# Design review: a minibinder for an archaeal Roadblock/LAMTOR2 domain

The target was a Roadblock/LAMTOR2 domain-containing protein from Archaea.

Target sequence: MNDQAVQMLEKILDINENIYGVALIDGKGKVLAQTGNWDIRKDAPGVLATWNANQGSVSILGIRYIVVENIPERLIATNPTGKGHVIALTAGPAKLVVYINPAIGPTQVLNDVYMSALRLAKVL

Starting binder sequence: QLSPEELADLKELSLKALDLLAEKYGLSDDKYDSFRRIIEDALGEGSEAAINRFMDKWDALVAASQ

The two are predicted to dock like this:
């Protein structure tokens, strides 16, 4: 676990108030770092499986999200009962996964998440 | 219950994903139109039960398209 990576994840929460939780996972689904308020270690393998196999939904911490966009660069999923959204992005050799305020459209934070993924990729 | 804005955002995202799925797997016009109606009906009702049924149908569509 990289202290620089953990500090960068905590800064992501500060950059955008609509980002409620952040995790960084490797290509096998192992959580490399995460913010303390969002522990997805049990569900992270399922995020990768859904993304790689183009499955229709993923469950994280008991919340079911339908996948509404899946390309190699990003996964966007949403819980249509108002429990939030998830975006996953490639960050170099890792994947950045973020939990988003249900009160906004998930694409409203996409630029901030992309910039964060680019910064992380430079140090991984 | 979802706000009108949340429902509109979800509908837009879901229909865009359906368009991509239809292109990727060559869905027939009949199947596309049927599923588009399922999305619009479920999101128009907006109840948790209708949304859960929509999510199940979405999973089935994606599984059947692979």
């Amino acid at each position: 676990m990289n202290d620089q990576a953990v500090q960068m994840l905590e800064k992501i929460l500060d950059i955008n108030e609509n980002i409620y939780g952040v995790a960084l996972i490797d290509g096998k689904g192992k959580v490399l770092a995460q913010t303390g308020n969002w522990d997805i270690r049990k569900d992270a393998p399922g995020v990768l499986a859904t993304w790689n196999a183009n499955q229709g939904s993923v469950s994280i911490l008991g919340i079911r999200y339908i996948v509404v966009e899946n390309i190699p660069e990003r996964l966007i999923a949403t819980n249509p009962t108002g429990k939030g959204h998830v975006i996953a992005l490639t960050a170099g050799p890792a994947k950045l996964v973020v939990y988003i305020n249900p009160a906004i459209g998930p694409t409203q934070v996409l630029n901030d998440v992309y910039m964060s993924a680019l910064r992380l990729a430079k140090v991984l | 219950q979802l706000s009108p804005e949340e429902l509109a955002d979800l509908k837009e995202l879901s229909l865009k994903a359906l368009d991509l799925l239809a292109e990727k797997y060559g869905l027939s016009d009949d199947k596309y139109d049927s599923f588009r109606r399922i999305i619009e009906d479920a999101l128009g009702e907006g109840s948790e039960a209708a949304i859960n049924r929509f999510m199940d149908k979405w999973d089935a569509l994606v599984a059947a398209s692979q």

Every structure and every effect on binding described here comes from computation rather than experiment.

## The binder's helices and chain ends

Round 1 made the change N52->Q in the binder's helix 3, and the predicted outcome for engagement of the target was no change. Glutamine keeps the amide of asparagine and carries it one carbon farther out. The starting design had no reliable placement on the target, and the longer side chain did not give it one. The starting sequence remained the best design so far.

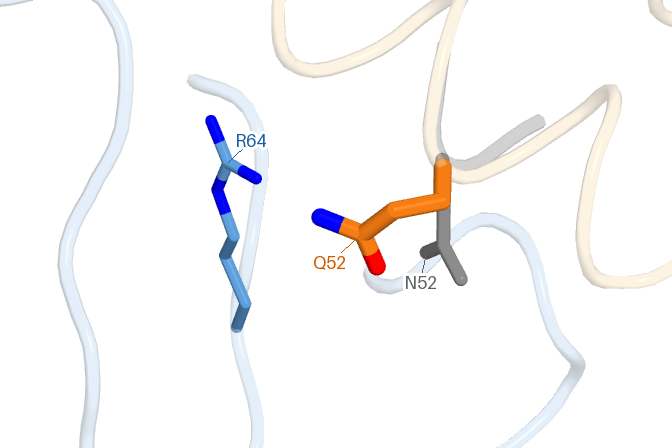
N52->Q near target R64, with the old side chain in gray, the new one in orange and target residues in blue, as in all the close-ups. Here and below, any dashes link polar atoms that lie close in one sampled model; the discussion ignores those that don't recur across predictions.

In round 2, with E6->D in helix 1, the binder's predicted association with the target seemed to hold. The change shortened an acidic side chain while keeping its charge. Neither version docked convincingly, so there were no dependable contacts to compare, and E6 stayed.

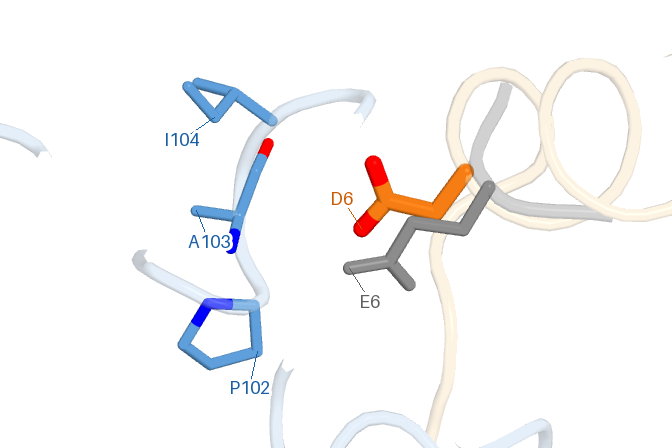
E6->D, shown with target P102, A103 and I104.

Round 3 tried A17->L, also in helix 1, and the computed call was worse. Leucine offers more hydrophobic surface than alanine but needs considerably more room. Crowding was one possible cause, although the binder's position was too uncertain to show it. Alanine was retained.

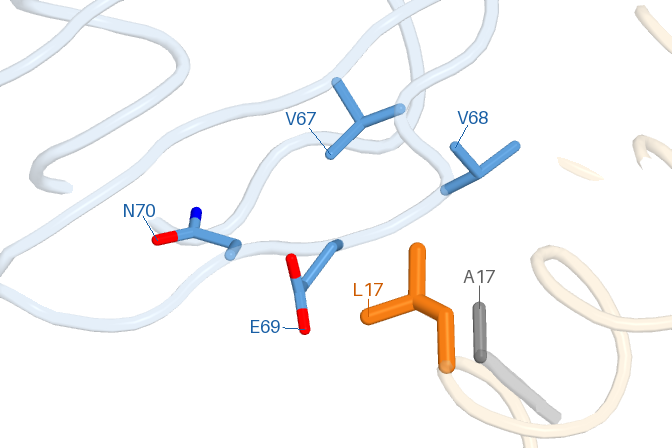
A17->L, shown with target V67, V68, E69 and N70.

Taken on its own, D56->Q in round 4 appeared to disfavor binding in the prediction. It replaced a negative charge on helix 3 with a neutral amide, which can form hydrogen bonds but not a salt bridge. The charge may have mattered, but neither design had a settled pose in which to check. D56 was kept.

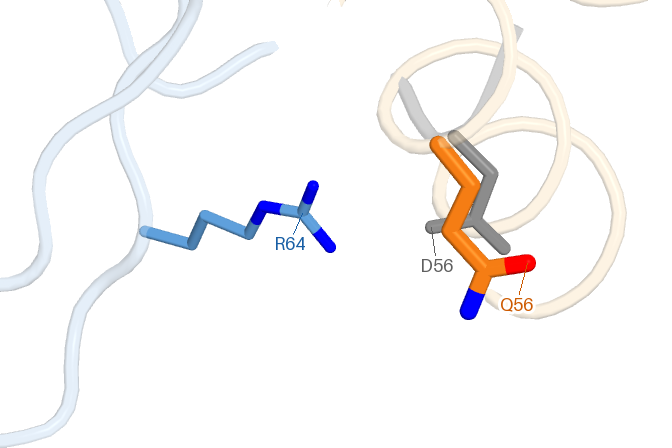
D56->Q, shown with target R64.

Round 5 changed the binder's last residue, Q66->F, and the modelled outcome for engagement was a loss. A flexible polar side chain became an aromatic ring, which generally pays off only if it finds a surface to cover. No trustworthy docking emerged to suggest that it had, and the change was dropped.

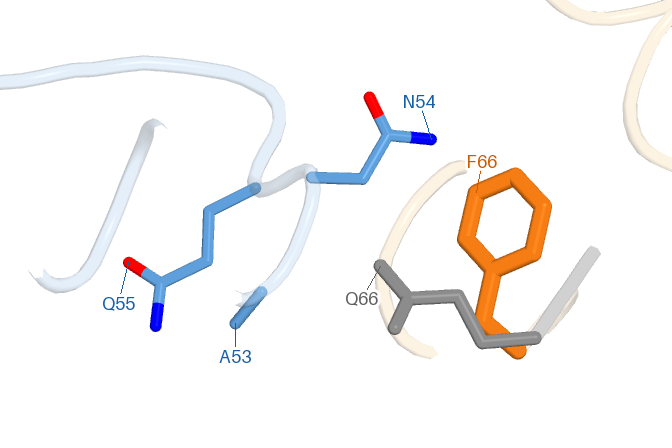
Q66->F, shown with target A53, N54 and Q55.

With L2->Y in round 6, the predicted association seemed to deteriorate. This position lay in the loop before helix 1, where tyrosine brought a wider, more polar side chain than leucine. The binding mode was unresolved both before and after, leaving the loss unexplained. Leucine stayed.

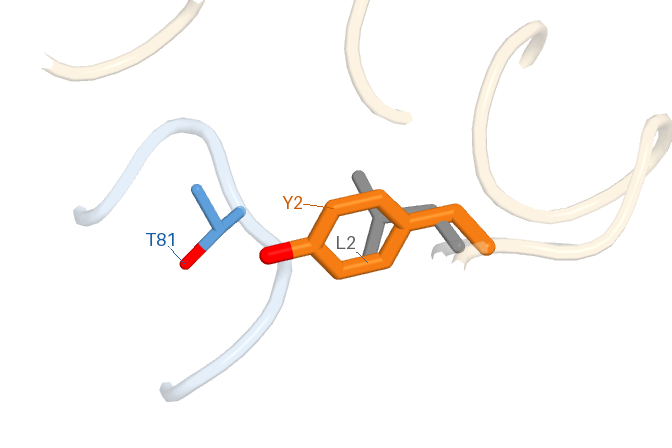
L2->Y near target T81, with the old binder laid onto the new pose.

For G44->A in round 7, the computed call was no difference. Alanine usually stabilizes a helix better than glycine, but any such benefit to helix 2 did not translate into a defined complex. The starting sequence was still the best design so far.

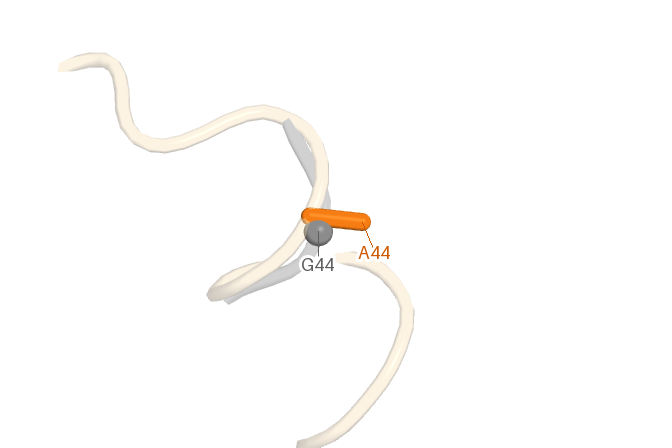
G44->A, with the old binder laid onto the new pose and no target residue close enough to draw.

Taken on its own, L21->F in round 8 appeared to favor predicted binding, and by a large margin. The binder now had a credible pose on the target, yet the new phenylalanine in helix 1 made no consistent contact with it. The effect was therefore probably indirect. The larger ring may have filled space among the binder's helices and helped position the residues that did meet the target, though the contacts could not establish this. L21->F was carried forward in the new best design so far.

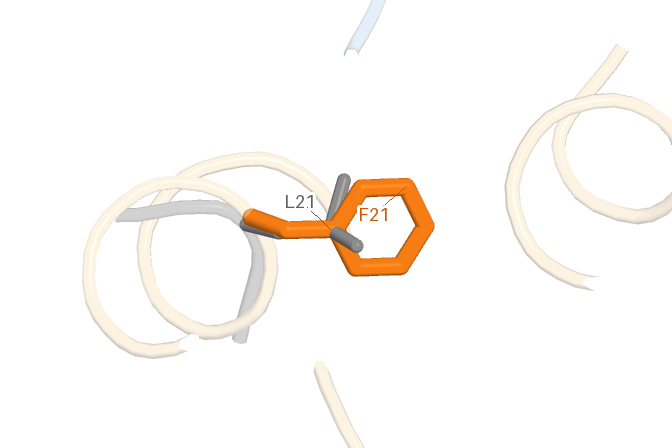
L21->F, with the old binder laid onto the new pose and no target residue near enough to show.

## Helices 2 and 3 opposite target P80

Round 9 tested F54->M in helix 3, and the predicted outcome for engagement was no change. Phenylalanine had rested against target P80, and methionine did the same. A proline ring presents a small nonpolar surface, and an aromatic ring and a flexible sulfur-containing chain apparently covered it about equally well. F54 was kept.

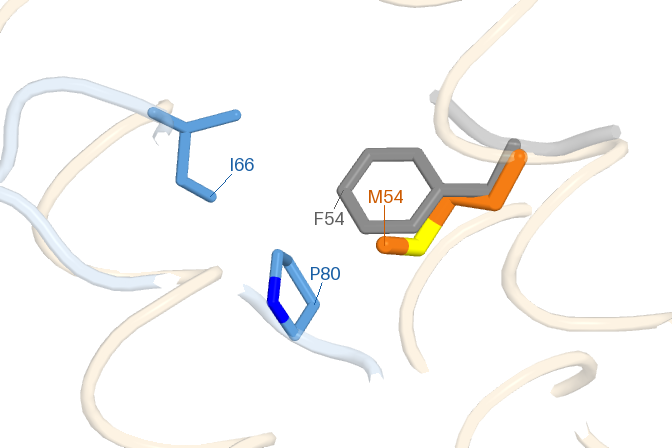
F54->M, shown with target I66 and P80.

In round 10, with S47->T, the modelled association seemed to deteriorate sharply. The serine sat in the loop between helices 2 and 3 and had no regular partner on the target. With threonine, which keeps the hydroxyl and adds a methyl group, the binder as a whole no longer docked reliably. No direct interaction of the serine could account for this, and the change was discarded.

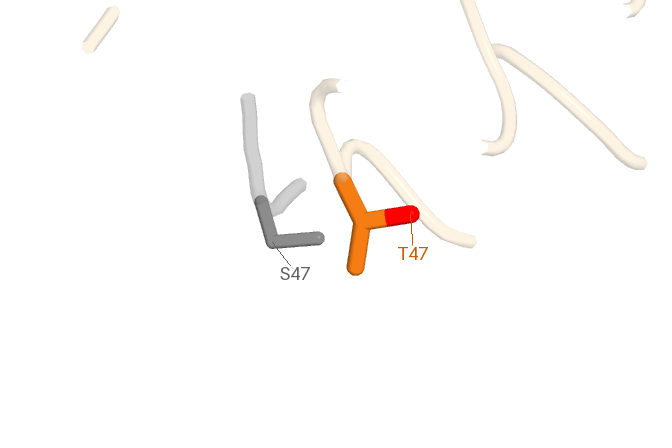
S47->T, with no target residue close enough to draw.

Round 11 made E45->D in helix 2, and the computed call was much worse. Neither acid held a persistent contact with the target, but elsewhere a backbone hydrogen bond between binder N52 and target R64 disappeared. Aspartate is less suited to a helix than glutamate, so the change may have disturbed the end of helix 2 and shifted helix 3. The missing bond could have been a symptom of that shift rather than the cause of the loss. E45 stayed.

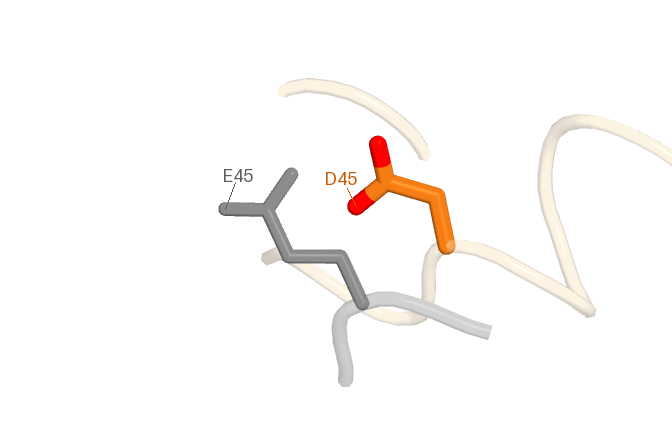
E45->D, with no target residue within drawing distance.

Taken on its own, L43->V in round 12 appeared to disfavor binding strongly in the model. The leucine, on helix 2, had only grazed target P80, and with valine the binder's placement became uncertain. Valine is shorter and branches next to the backbone, so it may have given up both reach toward the proline and some support for the helix. The L21->F design remained the best design so far.

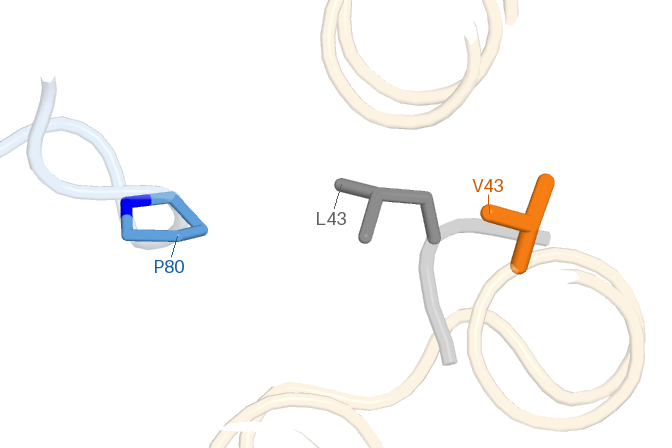
L43->V, shown with target P80.

## The nonpolar patch and its charged neighbors

Round 13 made L13->F in helix 1, and the predicted outcome for engagement was a large loss. Leucine had nestled against target V68, T78 and P106, a mostly nonpolar patch formed by strand and helix residues. With phenylalanine there was no longer a dependable pose. Since both side chains are hydrophobic, shape was the likely problem: a broad, rigid ring may not have fitted where leucine did. The substitution that had helped at position 21 did not transfer to this target-facing site, and L13 was kept.

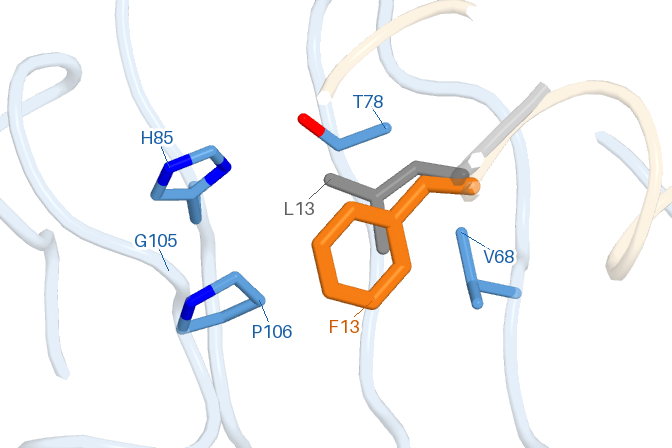
L13->F near target V68, T78, H85 and P106, with the variant laid onto the earlier design's pose.

With D59->V in round 14, the computed association seemed to deteriorate severely. This helix 3 aspartate had formed a hydrogen bond with target S57 and a salt bridge with target R64. Valine could make neither, and the modelled complex lost its definition. The target offered a hydroxyl and a positive charge side by side here, which probably explained the preference for a carboxylate. D59 was retained.

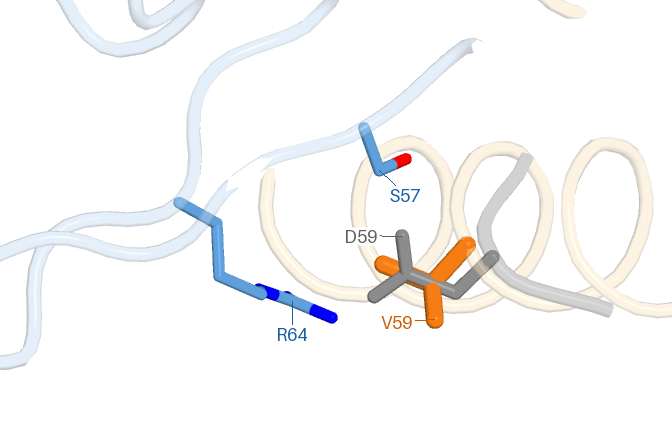
D59->V near target S57 and R64, with the variant laid onto the earlier design's pose.

For E48->L in round 15, the predicted call was far worse. The glutamate, near the start of helix 3, had lain against target T81 while forming a salt bridge with target K83. Leucine could in principle supply the packing but not the charge, and the variant had no reliable docking. This suggested that the site needed both parts of glutamate, its carbon chain and its acidic tip. The change was dropped.

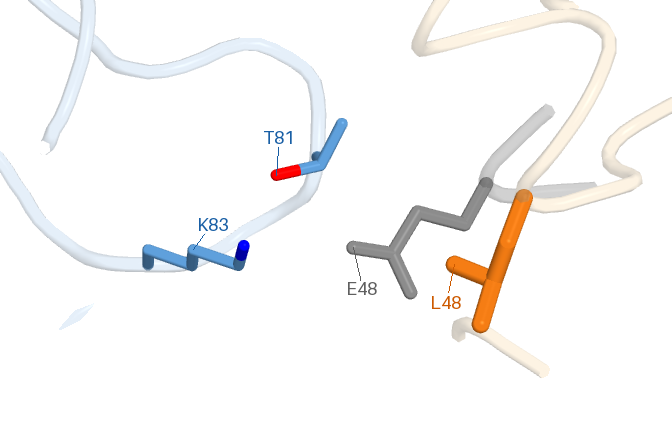
E48->L near target T81 and K83, with the variant laid onto the earlier design's pose.

## Around the target's P80–T81 loop

Taken on its own, L43->Y in round 16 appeared to favor binding in the prediction. Where leucine had made only glancing contact with target P80, tyrosine packed against the proline and formed a hydrogen bond to its backbone. Aromatic rings pair well with proline, and the hydroxyl adds a polar group at the far end of the ring. Together with the valine result, this suggested that position 43 benefited from reach.

The interface also adjusted elsewhere. Binder L10 moved from target P80 to target G82, and binder K24 gained a hydrogen bond to target N54. The backbone hydrogen bond from binder N52 to target R64 was lost, so that bond was evidently dispensable in this design. The gain may have reflected these shifts as well as the tyrosine's own contacts. L43->Y joined L21->F in the best design so far.

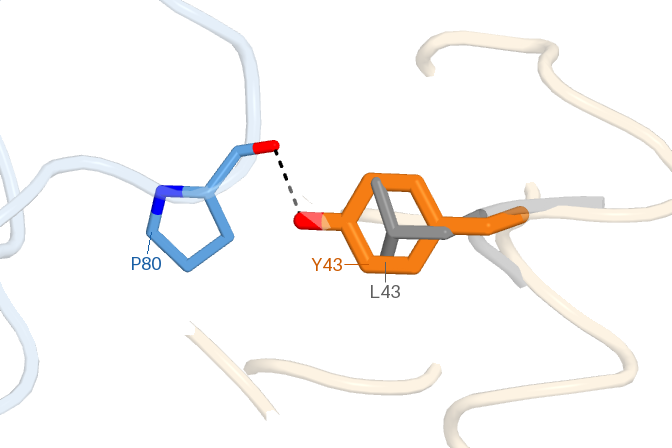
L43->Y, shown with target P80.

Round 17 repeated N52->Q on this new background, and the modelled outcome for engagement was no change. Asparagine had brushed target R64 and T81. Glutamine settled more fully onto T81, but binder E48 lost its packing against that same residue. One contact seemed to have been traded for another, and N52 was kept.

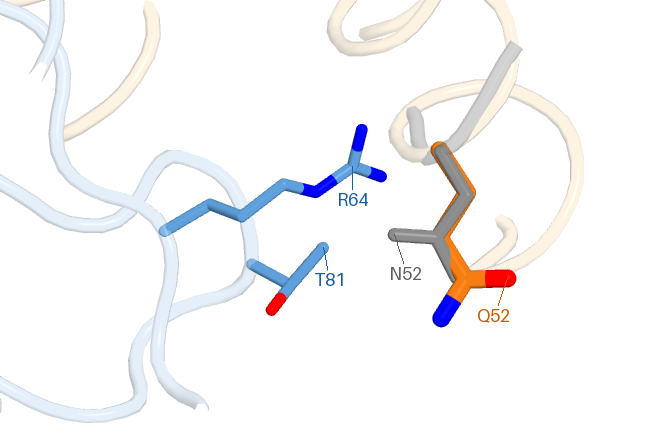
N52->Q, shown with target R64 and T81.

In round 18, with S47->T tried again, the predicted association seemed to hold. Neither serine nor threonine made lasting contact with the target. The same change had been very costly in round 10, and the only sequence difference in the background was L43->Y. The tyrosine may have anchored the binder well enough to tolerate an altered loop, or the earlier pose may simply have been fragile. S47 stayed.

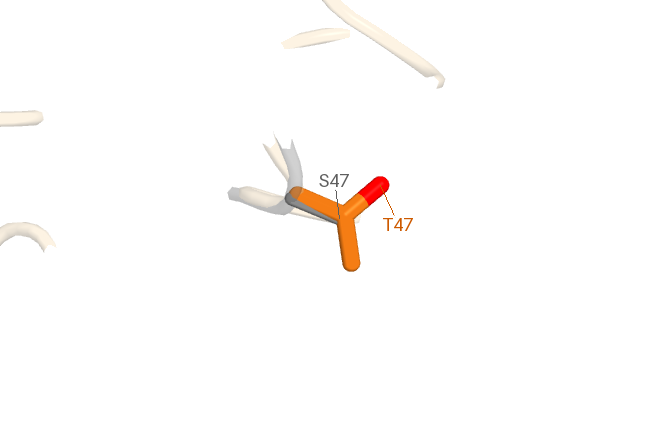
S47->T in the Y43 background, with no target residue close enough to draw.

## The resulting design

The best design overall carried L21->F and L43->Y. It was predicted to bind far better than the starting design, and its modelled interface was well defined.

Final binder sequence: QLSPEELADLKELSLKALDLFAEKYGLSDDKYDSFRRIIEDAYGEGSEAAINRFMDKWDALVAASQ

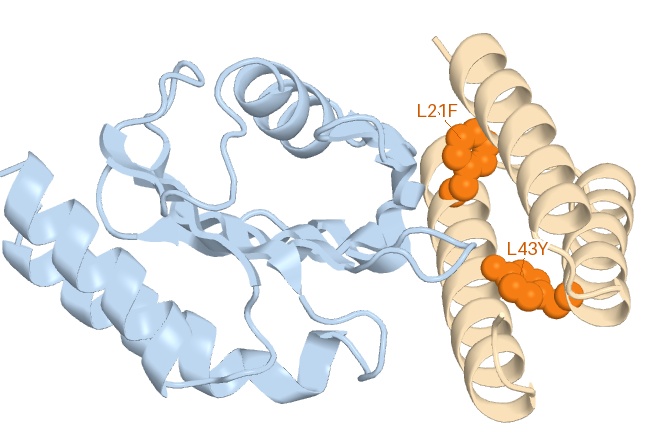
The whole final complex, with the target in pale blue, the binder in pale orange and the side chains changed by L21->F and L43->Y as orange spheres.

## What this target wants from a binder

The predictions favored a closely fitted nonpolar face on helix 1. Binder L13 lay on target V68, T78 and P106, binder A17 on target I66 and V68, and binder L20 along target V67 to E69. Leucine suited position 13 and alanine suited position 17, and enlarging either was unfavorable. Farther along, binder K24 and Y25 supplied hydrogen bonds to target N54.

At the target's P80–G82 loop, the predictions favored hydrophobic cover from binder L2, L10, Y43, I51, F54 and M55. Tyrosine, able both to pack and to hydrogen bond, was the best residue tried at position 43, while valine was much worse than leucine. Position 54 accepted phenylalanine or methionine, and position 2 did better with leucine than with tyrosine.

On helix 3, the predictions favored acids opposite the target's basic residues: binder E48 for target K83, and binder D56 and D59 for target R64. Every neutral replacement tried at these positions scored as a loss. Binder W58 packed on target G56 and I66 and hydrogen bonded to target G56 and S57, binder V62 also met target G56, and binder Q66 hydrogen bonded to target Q55. W58 and V62 were never varied. The changes at positions 2, 17, 56 and 66 were tested before the pose was settled, so their link to these contacts remained an inference.

Away from the contact surface, the predictions favored phenylalanine at binder position 21 and glutamate over aspartate at position 45, while tolerance of threonine at position 47 depended on the background. They argued against adding bulk to the fitted helix 1 face, replacing paired acids with hydrophobic residues, and assuming that a residue was free to change because it did not touch the target.